Interface mutations in a minibinder designed against polyketide cyclase

The target is a polyketide cyclase, or a domain of one, with the sequence: MVHVQRTFIVDKPITVVAEYLADFSNTVEWDPGTVNCTRIDDGPIRVGAEWRNTSRVLGRETELVYELAEHHADHVKFVGRNKTATAIDDIRLRAENGETEVNYTAEITFHGLAKIASPVMRLFFERLGNKVVVEMQMAVSAL

The starting minibinder has the sequence: RKYLREAIKKLLAMAKGHPEILKVIKKVVKEVLADDADGDLSDEELAMKVVWKLEDELPDEVDEIADEHFPNQ

Modelled complex:
Amino acid sequence: MVHVQRTFIVDKPITVVAEYLADFSNTVEWDPGTVNCTRIDDGPIRVGAEWRNTSRVLGRETELVYELAEHHADHVKFVGRNKTATAIDDIRLRAENGETEVNYTAEITFHGLAKIASPVMRLFFERLGNKVVVEMQMAVSAL
Amino acid sequence: RKYLREAIKKLLAMAKGHPEILKVIKKVVKEVLADDADGDLSDEELAMKVVWKLEDELPDEVDEIADEHFPNQ
């Protein structure tokens, strides 16, 4: 299992940040690992909304289907799946004097043959987590 | 640099009693090493390439066999 957690400040109020992060299509703007992320179903974003996400992991494109599992004023949570992995992106928010503290927890469980690669994946996702902090701060600032 | 050797050892142990799986593992390992003849890739990168090629070439049922042999980490 991979577990990566980062806590950082973004330069927008919590309502703006929560709305932005609840749309998983926006990962193309703030997750350097994401190549493409497209809404599958129609209508407003709500629990059960789904996206097809293509990410580059150690030079290979990998696809997961993500579902919005929690959607609250201070908490958005996504669960992504394919045959080899389950990914949980748990994003908790707290208002900080007109800015927002983001606590981003990513957990990835590998299944089958992919379990052999779990130690390599830990290193990759730790480094990606550092980039996500910077990229999310930049993307939010541009809102 | 023993990560690749340990990964290959785990794969071969999983495939014990499954000669068709073993054949594919040996083929894929040879192909991945041949493609890196210049030695540019780390053991970790090579192990990942082996796993990805095996996922492409082996049926999904092999993941159930792997789950029985490999603990969660």
């Amino acid at each position: 299992m991979v577990h990566v957690q980062r806590t950082f400040i973004v330069d927008k109020p919590i309502t703006v940040v929560a709305e932005y992060l609840a749309d998983f299509s926006n990962t193309v703007e703030w997750d350097p690992g994401t190549v493409n992320c497209t809404r599958i179903d129609d209508g407003p974003i709500r629990v059960g909304a789904e996206w097809r996400n293509t990410s580059r992991v150690l030079g290979r494109e990998t696809e997961l289907v993500y579902e919005l599992a929690e959607h609250h004023a201070d908490h958005v949570k996504f669960v992504g799946r394919n045959k080899t992995a389950t990914a949980i992106d748990d994003i908790r928010l707290r208002a900080e004097n007109g800015e927002t503290e983001v606590n981003y927890t990513a957990e990835i469980t590998f299944h089958g043959l992919a379990k052999i690669a779990s130690p390599v994946m830990r290193l990759f996702f730790e480094r990606l987590g550092n980039k996500v902090v910077v990229e999310m701060q930049m993307a939010v600032s541009a809102l | 640099r023993k990560y690749l050797r340990e990964a290959i050892k785990k794969l071969l142990a999983m495939a014990k009693g499954h000669p068709e799986i073993l054949k594919v593992i040996k083929k894929v390992v040879k192909e991945v090493l041949a493609d890196d003849a210049d030695g540019d890739l780390s053991d970790e990168e090579l192990a990942m390439k082996v796993v990805w090629k095996l996922e492409d070439e082996l049926p999904d049922e092999v993941d159930e066999i792997a789950d029985e042999h490999f603990p969660n980490q």

All structures described here are computational predictions, and each effect is calculated from the modelled interface rather than measured.

The first variant changes binder Glu55 to Asp and Ala66 to His, and computed binding goes down sharply. In the parent, here the starting design, Glu55 on helix 3 lies against target Thr84 and Leu113, while Ala66 on helix 4 meets target Gly112 and Leu113. The variant cannot be placed reliably on the target, so its contacts are unknown. A histidine ring may be too large for the space that alanine fills.

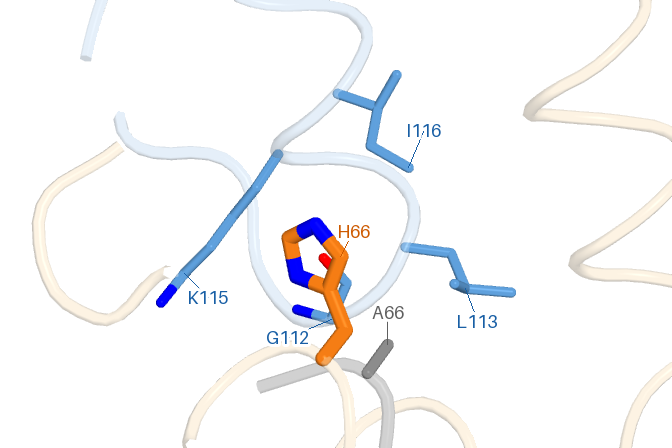
Binder Ala66 to His, with the old side chain in gray, the new one in orange, and target Gly112, Leu113, Lys115 and Ile116 in blue. The close-ups each come from a single predicted structure, whose polar contacts are dashed; only those that persist from model to model count as bonds in the text.

Mutating Asp60 to Gln and Ala66 to Met, both on binder helix 4, is predicted to diminish binding. The parent's Asp60 forms a salt bridge with target Lys83, which neutral glutamine cannot reproduce, and methionine may crowd target Gly112 and Leu113. The modelled complex is too uncertain to confirm either explanation.

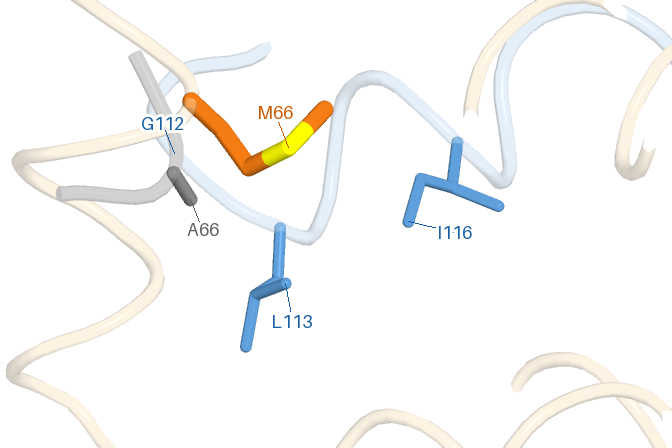
Binder Ala66 to Met, shown with target Gly112, Leu113 and Ile116.

With Trp52 to Glu and Asp60 to Trp, computed binding falls steeply. Binder Trp52, on helix 3, ordinarily rests against target Val57, Leu58 and Arg60. No dependable arrangement emerges for the variant, which gives up both this broad aromatic contact and the charge that pairs with target Lys83.

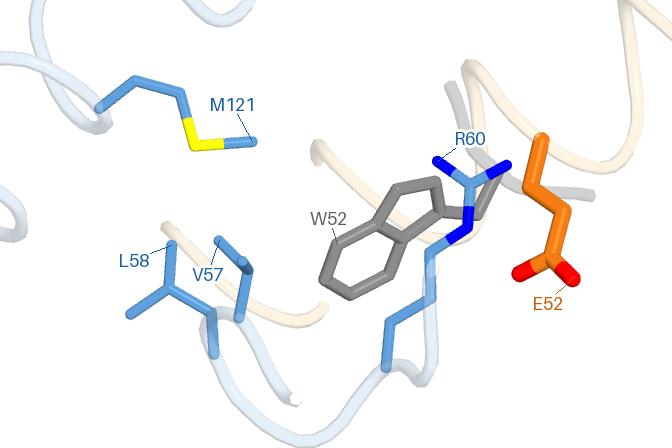
Binder Trp52 to Glu beside target Val57, Leu58, Arg60 and Met121.

Glu44 to Ser together with Asp67 to Gln lowers computed binding. In the parent, Glu44 on helix 3 touches target Val120. Asp67 on helix 4 accepts a hydrogen bond from the backbone of target Gly112 and forms a salt bridge with target Lys115. The variant's placement is uncertain, but serine has less reach than glutamate, and glutamine lacks the charge that suits a neighboring lysine.

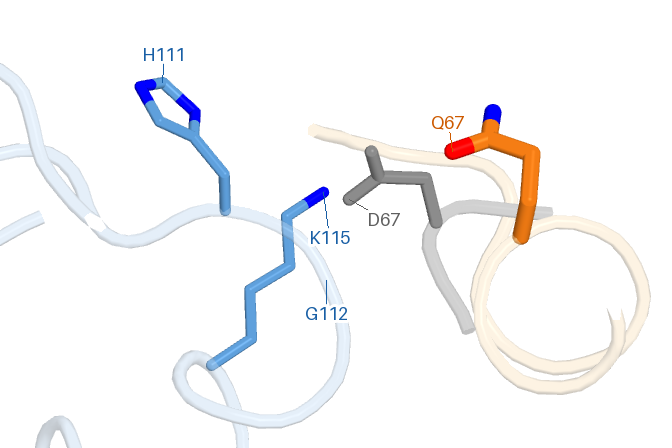
Binder Asp67 to Gln near target His111, Gly112 and Lys115.

A variant carrying Glu44 to Lys and Trp52 to Lys is predicted to bind far more weakly, and it has no well-defined position on the target. Lysine is probably a poor substitute for the tryptophan ring against target Val57 and Leu58, and it could repel target Arg60. The charge reversal beside target Val120 may add to the loss.

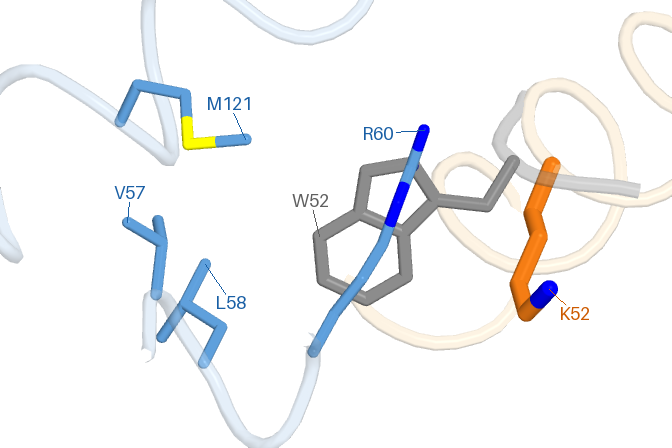
Binder Trp52 to Lys, with target Val57, Leu58, Arg60 and Met121.

When Met48 to Phe is combined with Asp67 to Leu, computed binding drops markedly. The parent's Met48, on helix 3, nestles among target Leu58, Ala117, Val120 and Met121, where a rigid ring may fit less easily than a flexible chain. Leucine cannot supply the polar bonds that Asp67 makes to target Gly112 and Lys115. The prediction leaves the new contacts unresolved.

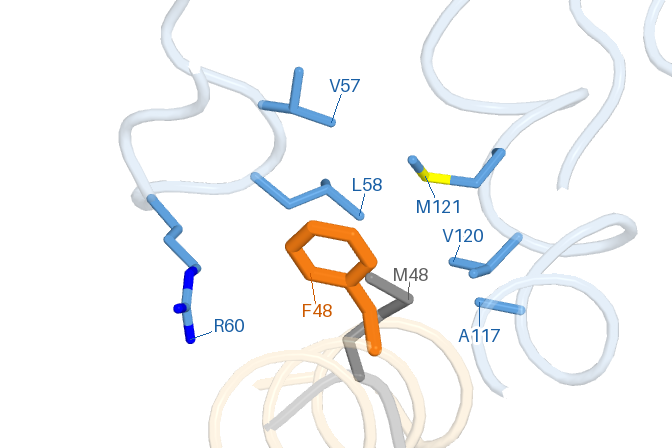
Binder Met48 to Phe among target Leu58, Ala117, Val120, Met121 and nearby residues.

Glu55 to His and Ala66 to Gln are together predicted to diminish binding greatly. Both parent residues border target Leu113, and no trustworthy complex is obtained once they are replaced. Crowding at binder position 66 is again plausible, although its effect cannot be separated from that of the histidine.

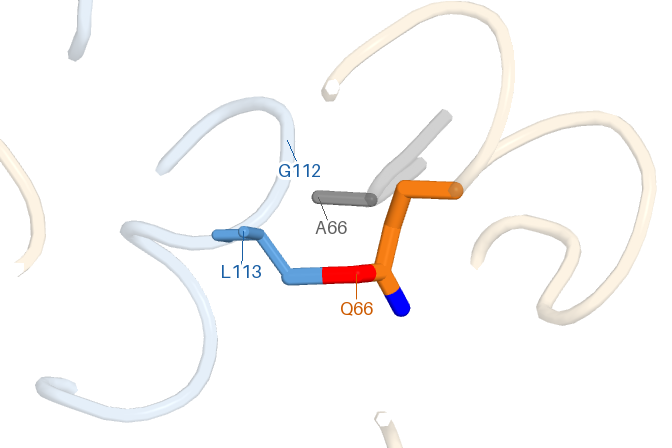
Binder Ala66 to Gln next to target Gly112 and Leu113.

Changing Arg5 to Lys and Trp52 to Phe leaves computed binding essentially unchanged, and the parent is retained. Binder position 5, on helix 1, makes no lasting contact with either side chain. Phe52 loses the contacts with target Val57 and Leu58 but lies against target Arg60 and Met121, and its backbone hydrogen bonds to that arginine. A smaller aromatic ring thus appears adequate here.

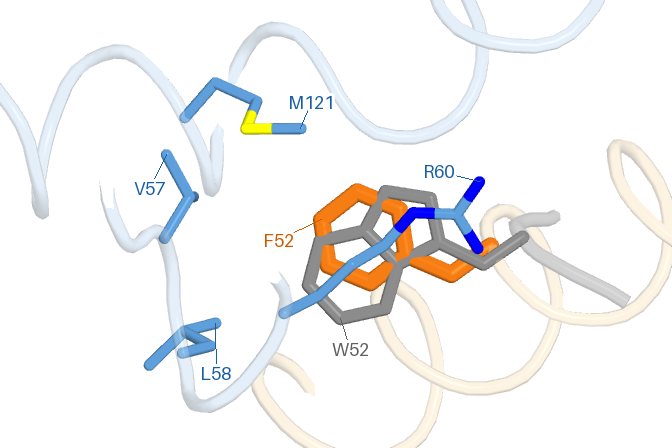
Binder Trp52 to Phe, shown with target Val57, Leu58, Arg60 and Met121.

The pairing of Leu11 to Lys with Asp56 to Ala sends computed binding far down. In the parent, Leu11 on helix 1 touches target Ile116, and Asp56 on helix 3 forms a salt bridge with target Arg60. How the variant would sit is unclear, but it puts a charge at a hydrophobic contact and removes one from an ion pair, either of which could be costly.

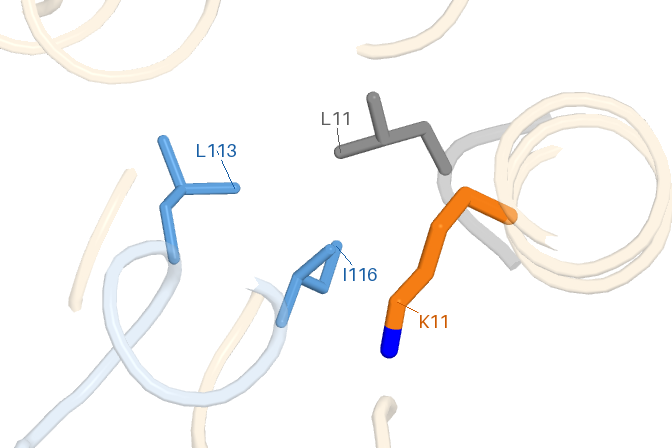
Binder Leu11 to Lys, overlaid on the parent's bound position, with target Leu113 and Ile116.

Met14 to Trp with Trp52 to Glu produces a large fall in computed binding. Binder Met14, on helix 1, is among the side chains surrounding target Leu113, and tryptophan may overfill that space. There is no reliable model of the new interface, but the result is consistent with glutamate being unable to replace a ring at binder position 52, even with target Arg60 nearby.

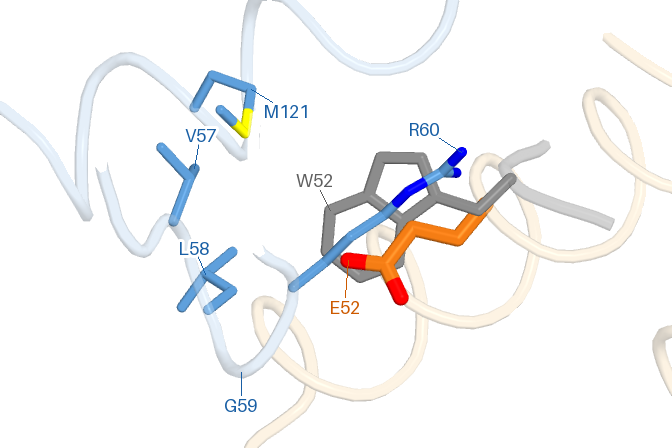
Binder Trp52 to Glu alongside target Val57, Leu58, Gly59, Arg60 and Met121.

Mutating Glu55 to Lys and Glu68 to Lys is predicted to boost binding greatly, and this variant becomes the parent. Lys55 stays against target Leu113 but leaves Thr84, while binder position 68, on helix 4, has no persistent contact before or after. Elsewhere, binder Val51 trades target Leu113 for Ala117, and binder Tyr3 loses its hydrogen bond to the backbone of target Ile116. These contacts do not explain the gain. The shift in charge may matter, but neither mutation can be credited alone.

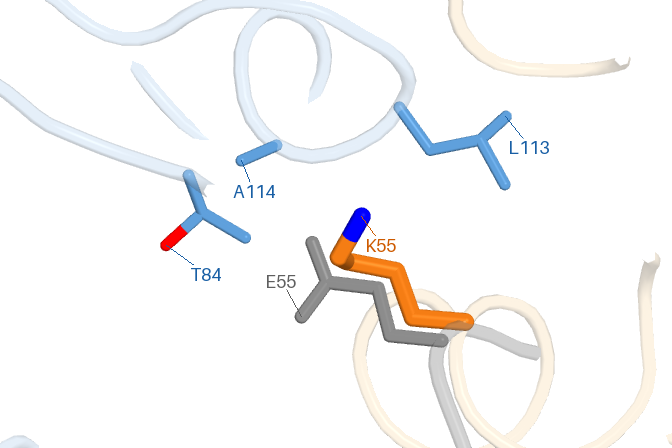
Binder Glu55 to Lys beside target Thr84, Leu113 and Ala114.

On this new parent, Lys10 to Met and Phe70 to Arg bring computed binding down sharply. Binder position 10, on helix 1, touches target Ile116 with either side chain. Phe70, in the loop after helix 4, covers target Lys115 and Ile116 and hydrogen bonds to that lysine through its backbone, whereas Arg70 keeps no stable contact. Binder Met14 also parts from target Leu113, and binder Gln73 loses its backbone hydrogen bond to target Met1. The pattern suggests that the ring helps hold the binder's tail in place.

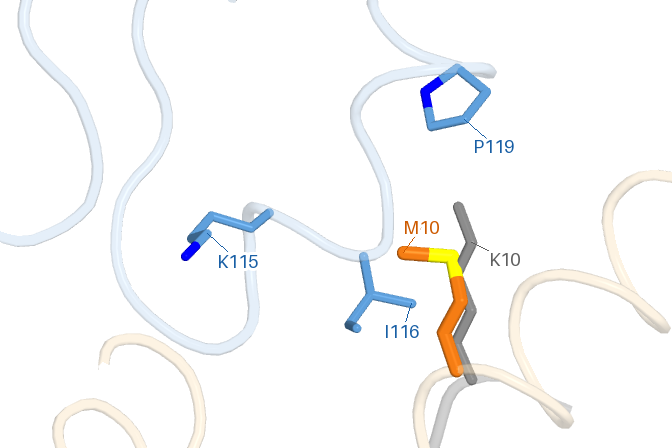
Binder Lys10 to Met near target Lys115, Ile116 and Pro119.

Tyr3 to Val combined with Ala66 to Ser is predicted to diminish binding severely. The parent's Tyr3, on helix 1, spans target Pro119, Val120 and Leu123, a nonpolar patch that valine is probably too short to cover. Serine is small but would bring a polar hydroxyl toward target Leu113. Both readings are tentative because the variant's orientation is unresolved.

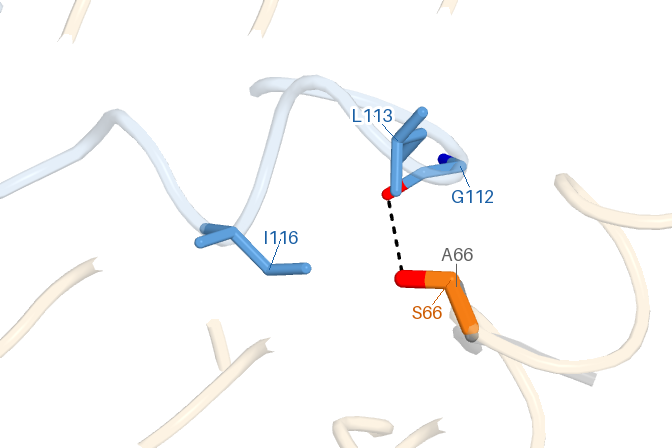
Binder Ala66 to Ser, with target Gly112, Leu113 and Ile116.

With Val50 to Ile and Asp56 to Glu, both on binder helix 3, computed binding goes down. Neither residue at position 50 engages the target steadily. Glu56 only grazes target Arg60, where aspartate forms a salt bridge, so length seems to matter as well as charge. Binder Glu44 gains a contact with target Met121 and a salt bridge to Arg127, and binder Glu45 reaches target Leu58. Against this, binder Tyr3 loses target Pro119 and Val120, and binder Met48 loses target Ala117.

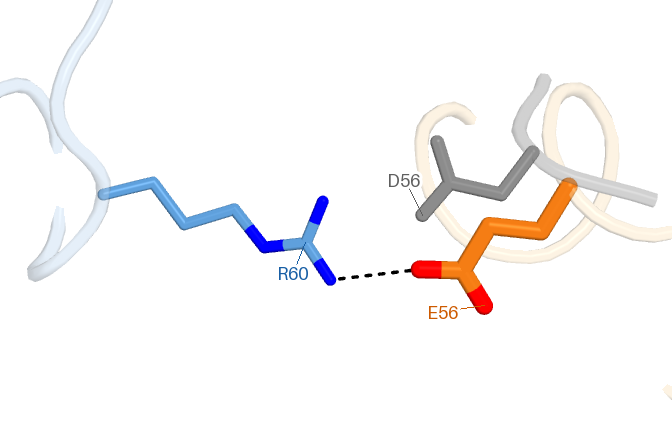
Binder Asp56 to Glu, shown with target Arg60.

The adjacent mutations Ala66 to Gln and Asp67 to Thr cause a steep decline in computed binding. In the parent, these positions fit against target His111, Gly112 and Leu113, with Asp67 bonding to the glycine backbone and to target Lys115. The variant yields no convincing complex, perhaps because it adds bulk and removes a charge within one closely fitted turn of helix.

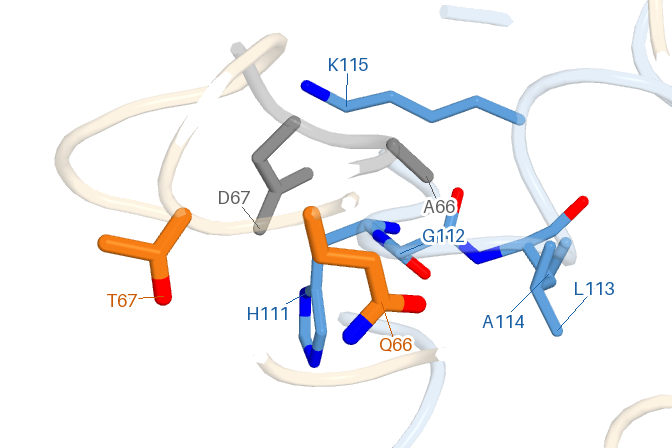
Binder Ala66 to Gln and Asp67 to Thr, superimposed on the parent's bound position, with target His111 through Lys115.

Trp52 to Val and Phe70 to Tyr are predicted to diminish binding. Val52 still touches target Arg60 but not Val57 or Leu58, and binder Met48 loses target Ala117. Tyr70 keeps the backbone hydrogen bond to target Lys115 and the contact with Ile116, though it no longer lies along the lysine. Reduced nonpolar coverage at either site could account for the decline.

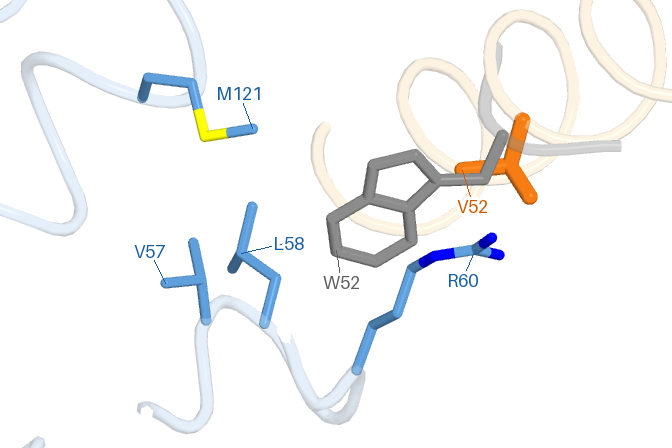
Binder Trp52 to Val beside target Val57, Leu58, Arg60 and Met121.

After Asp63 to Thr and Gln73 to Thr, computed binding is far lower. The parent's Asp63, on helix 4, sits against target Gly112 and hydrogen bonds to the backbone of Leu113. Its terminal Gln73 touches target Lys115 and pairs backbone to backbone with target Met1. The new contacts cannot be assigned, but since threonine could in principle keep that backbone pairing, the loss of aspartate is the likelier cause.

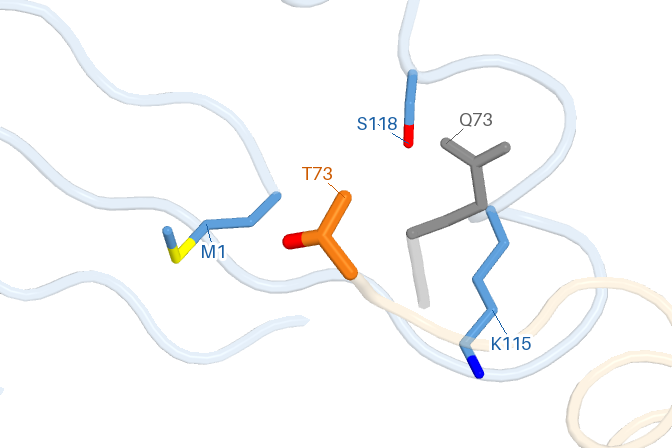
Binder Gln73 to Thr, overlaid on the parent's bound position, with target Met1, Lys115 and Ser118.

Val62 to Phe with Asp63 to Ile is predicted to diminish binding strongly, leaving the binder without a clear placement. Binder Val62, on helix 4, adjoins target Leu113, where a phenyl ring may be too bulky. The isoleucine side chain, meanwhile, cannot accept the hydrogen bond that the target backbone offers to Asp63.

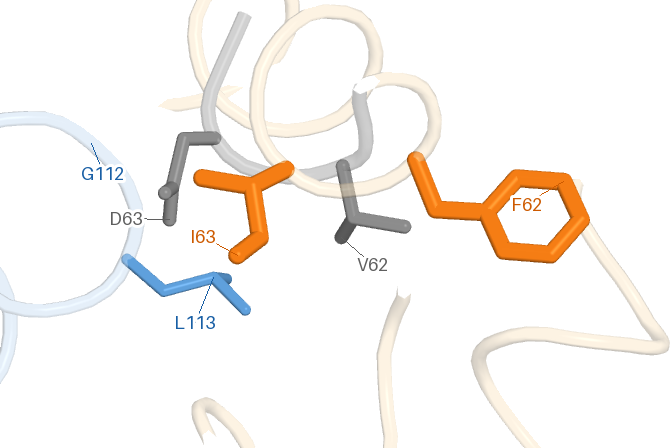
Binder Val62 to Phe and Asp63 to Ile next to target Gly112 and Leu113.

With Leu11 to Phe and Lys55 to Met, computed binding goes up, and both mutations are kept. Phe11 retains the contact with target Ile116 and extends to Leu113. Met55 touches target Thr84 and Ala114 in addition to Leu113, which lysine already meets. The binder's own Leu58, in a loop, also reaches target Leu113, while binder Val51 loses target Ile116. A fuller hydrophobic enclosure of that target leucine plausibly underlies the gain, although the two mutations are not tested separately.

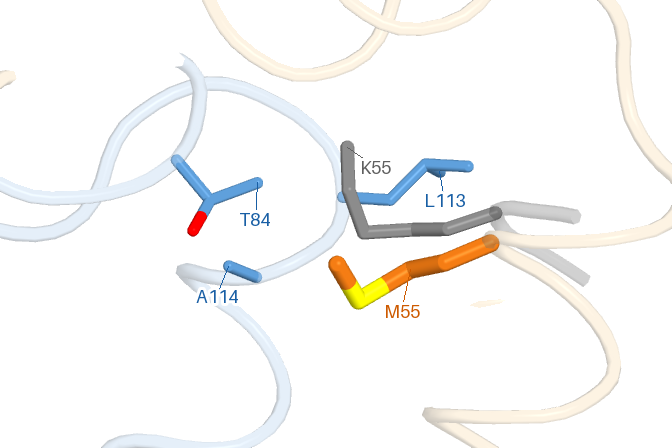
Binder Lys55 to Met among target Thr84, Leu113 and Ala114.

This variant is the best design overall, with computed binding far above that of the starting design. It differs from the start by Leu11 to Phe, Glu55 to Met (by way of lysine) and Glu68 to Lys.

Its sequence is: RKYLREAIKKFLAMAKGHPEILKVIKKVVKEVLADDADGDLSDEELAMKVVWKLMDELPDEVDEIADKHFPNQ

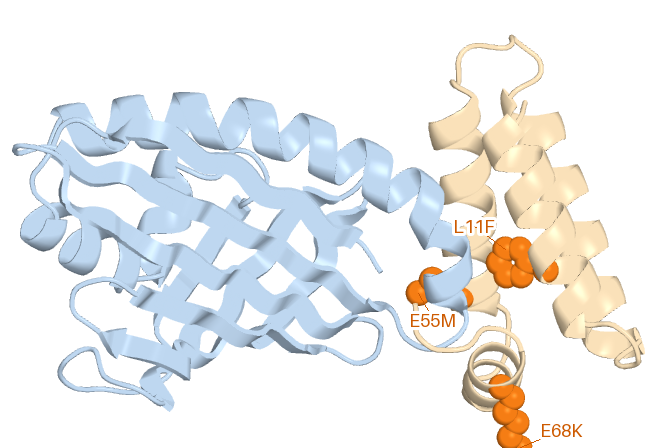
The whole final complex, with the target in pale blue, the binder in pale orange and the side chains that differ from the start as orange spheres.

The predictions favor a binder that surrounds target Leu113 and Ile116 with nonpolar side chains, supplied here by Phe11, Met14, Met55, Leu58, Val62, Ala66 and Phe70. Binder Tyr3, Met48 and Val51 extend this surface along the target helix from Ala117 to Leu123. Binder position 52 appears to need an aromatic ring, either tryptophan or phenylalanine, beside target Arg60. Around these contacts, the favored polar residue is aspartate: binder Asp63 and Asp67 bond to the target backbone at Leu113 and Gly112, while binder Asp56, Asp60 and Asp67 pair with target Arg60, Lys83 and Lys115, respectively. Negative charge is not favored everywhere, since the largest predicted gain accompanies the replacement of binder Glu55 and Glu68 with lysine.

Because every variant carries paired mutations, the preferences of single positions remain inferences. With that limit, the predictions argue against larger or more polar residues at binder position 66, added bulk at 14, 48 or 62, and charged residues at 11, 52 or 70. They also disfavor trading the ring at 3 or 52 for a small side chain, and replacing the interface aspartates, even with glutamate in the case of Asp56.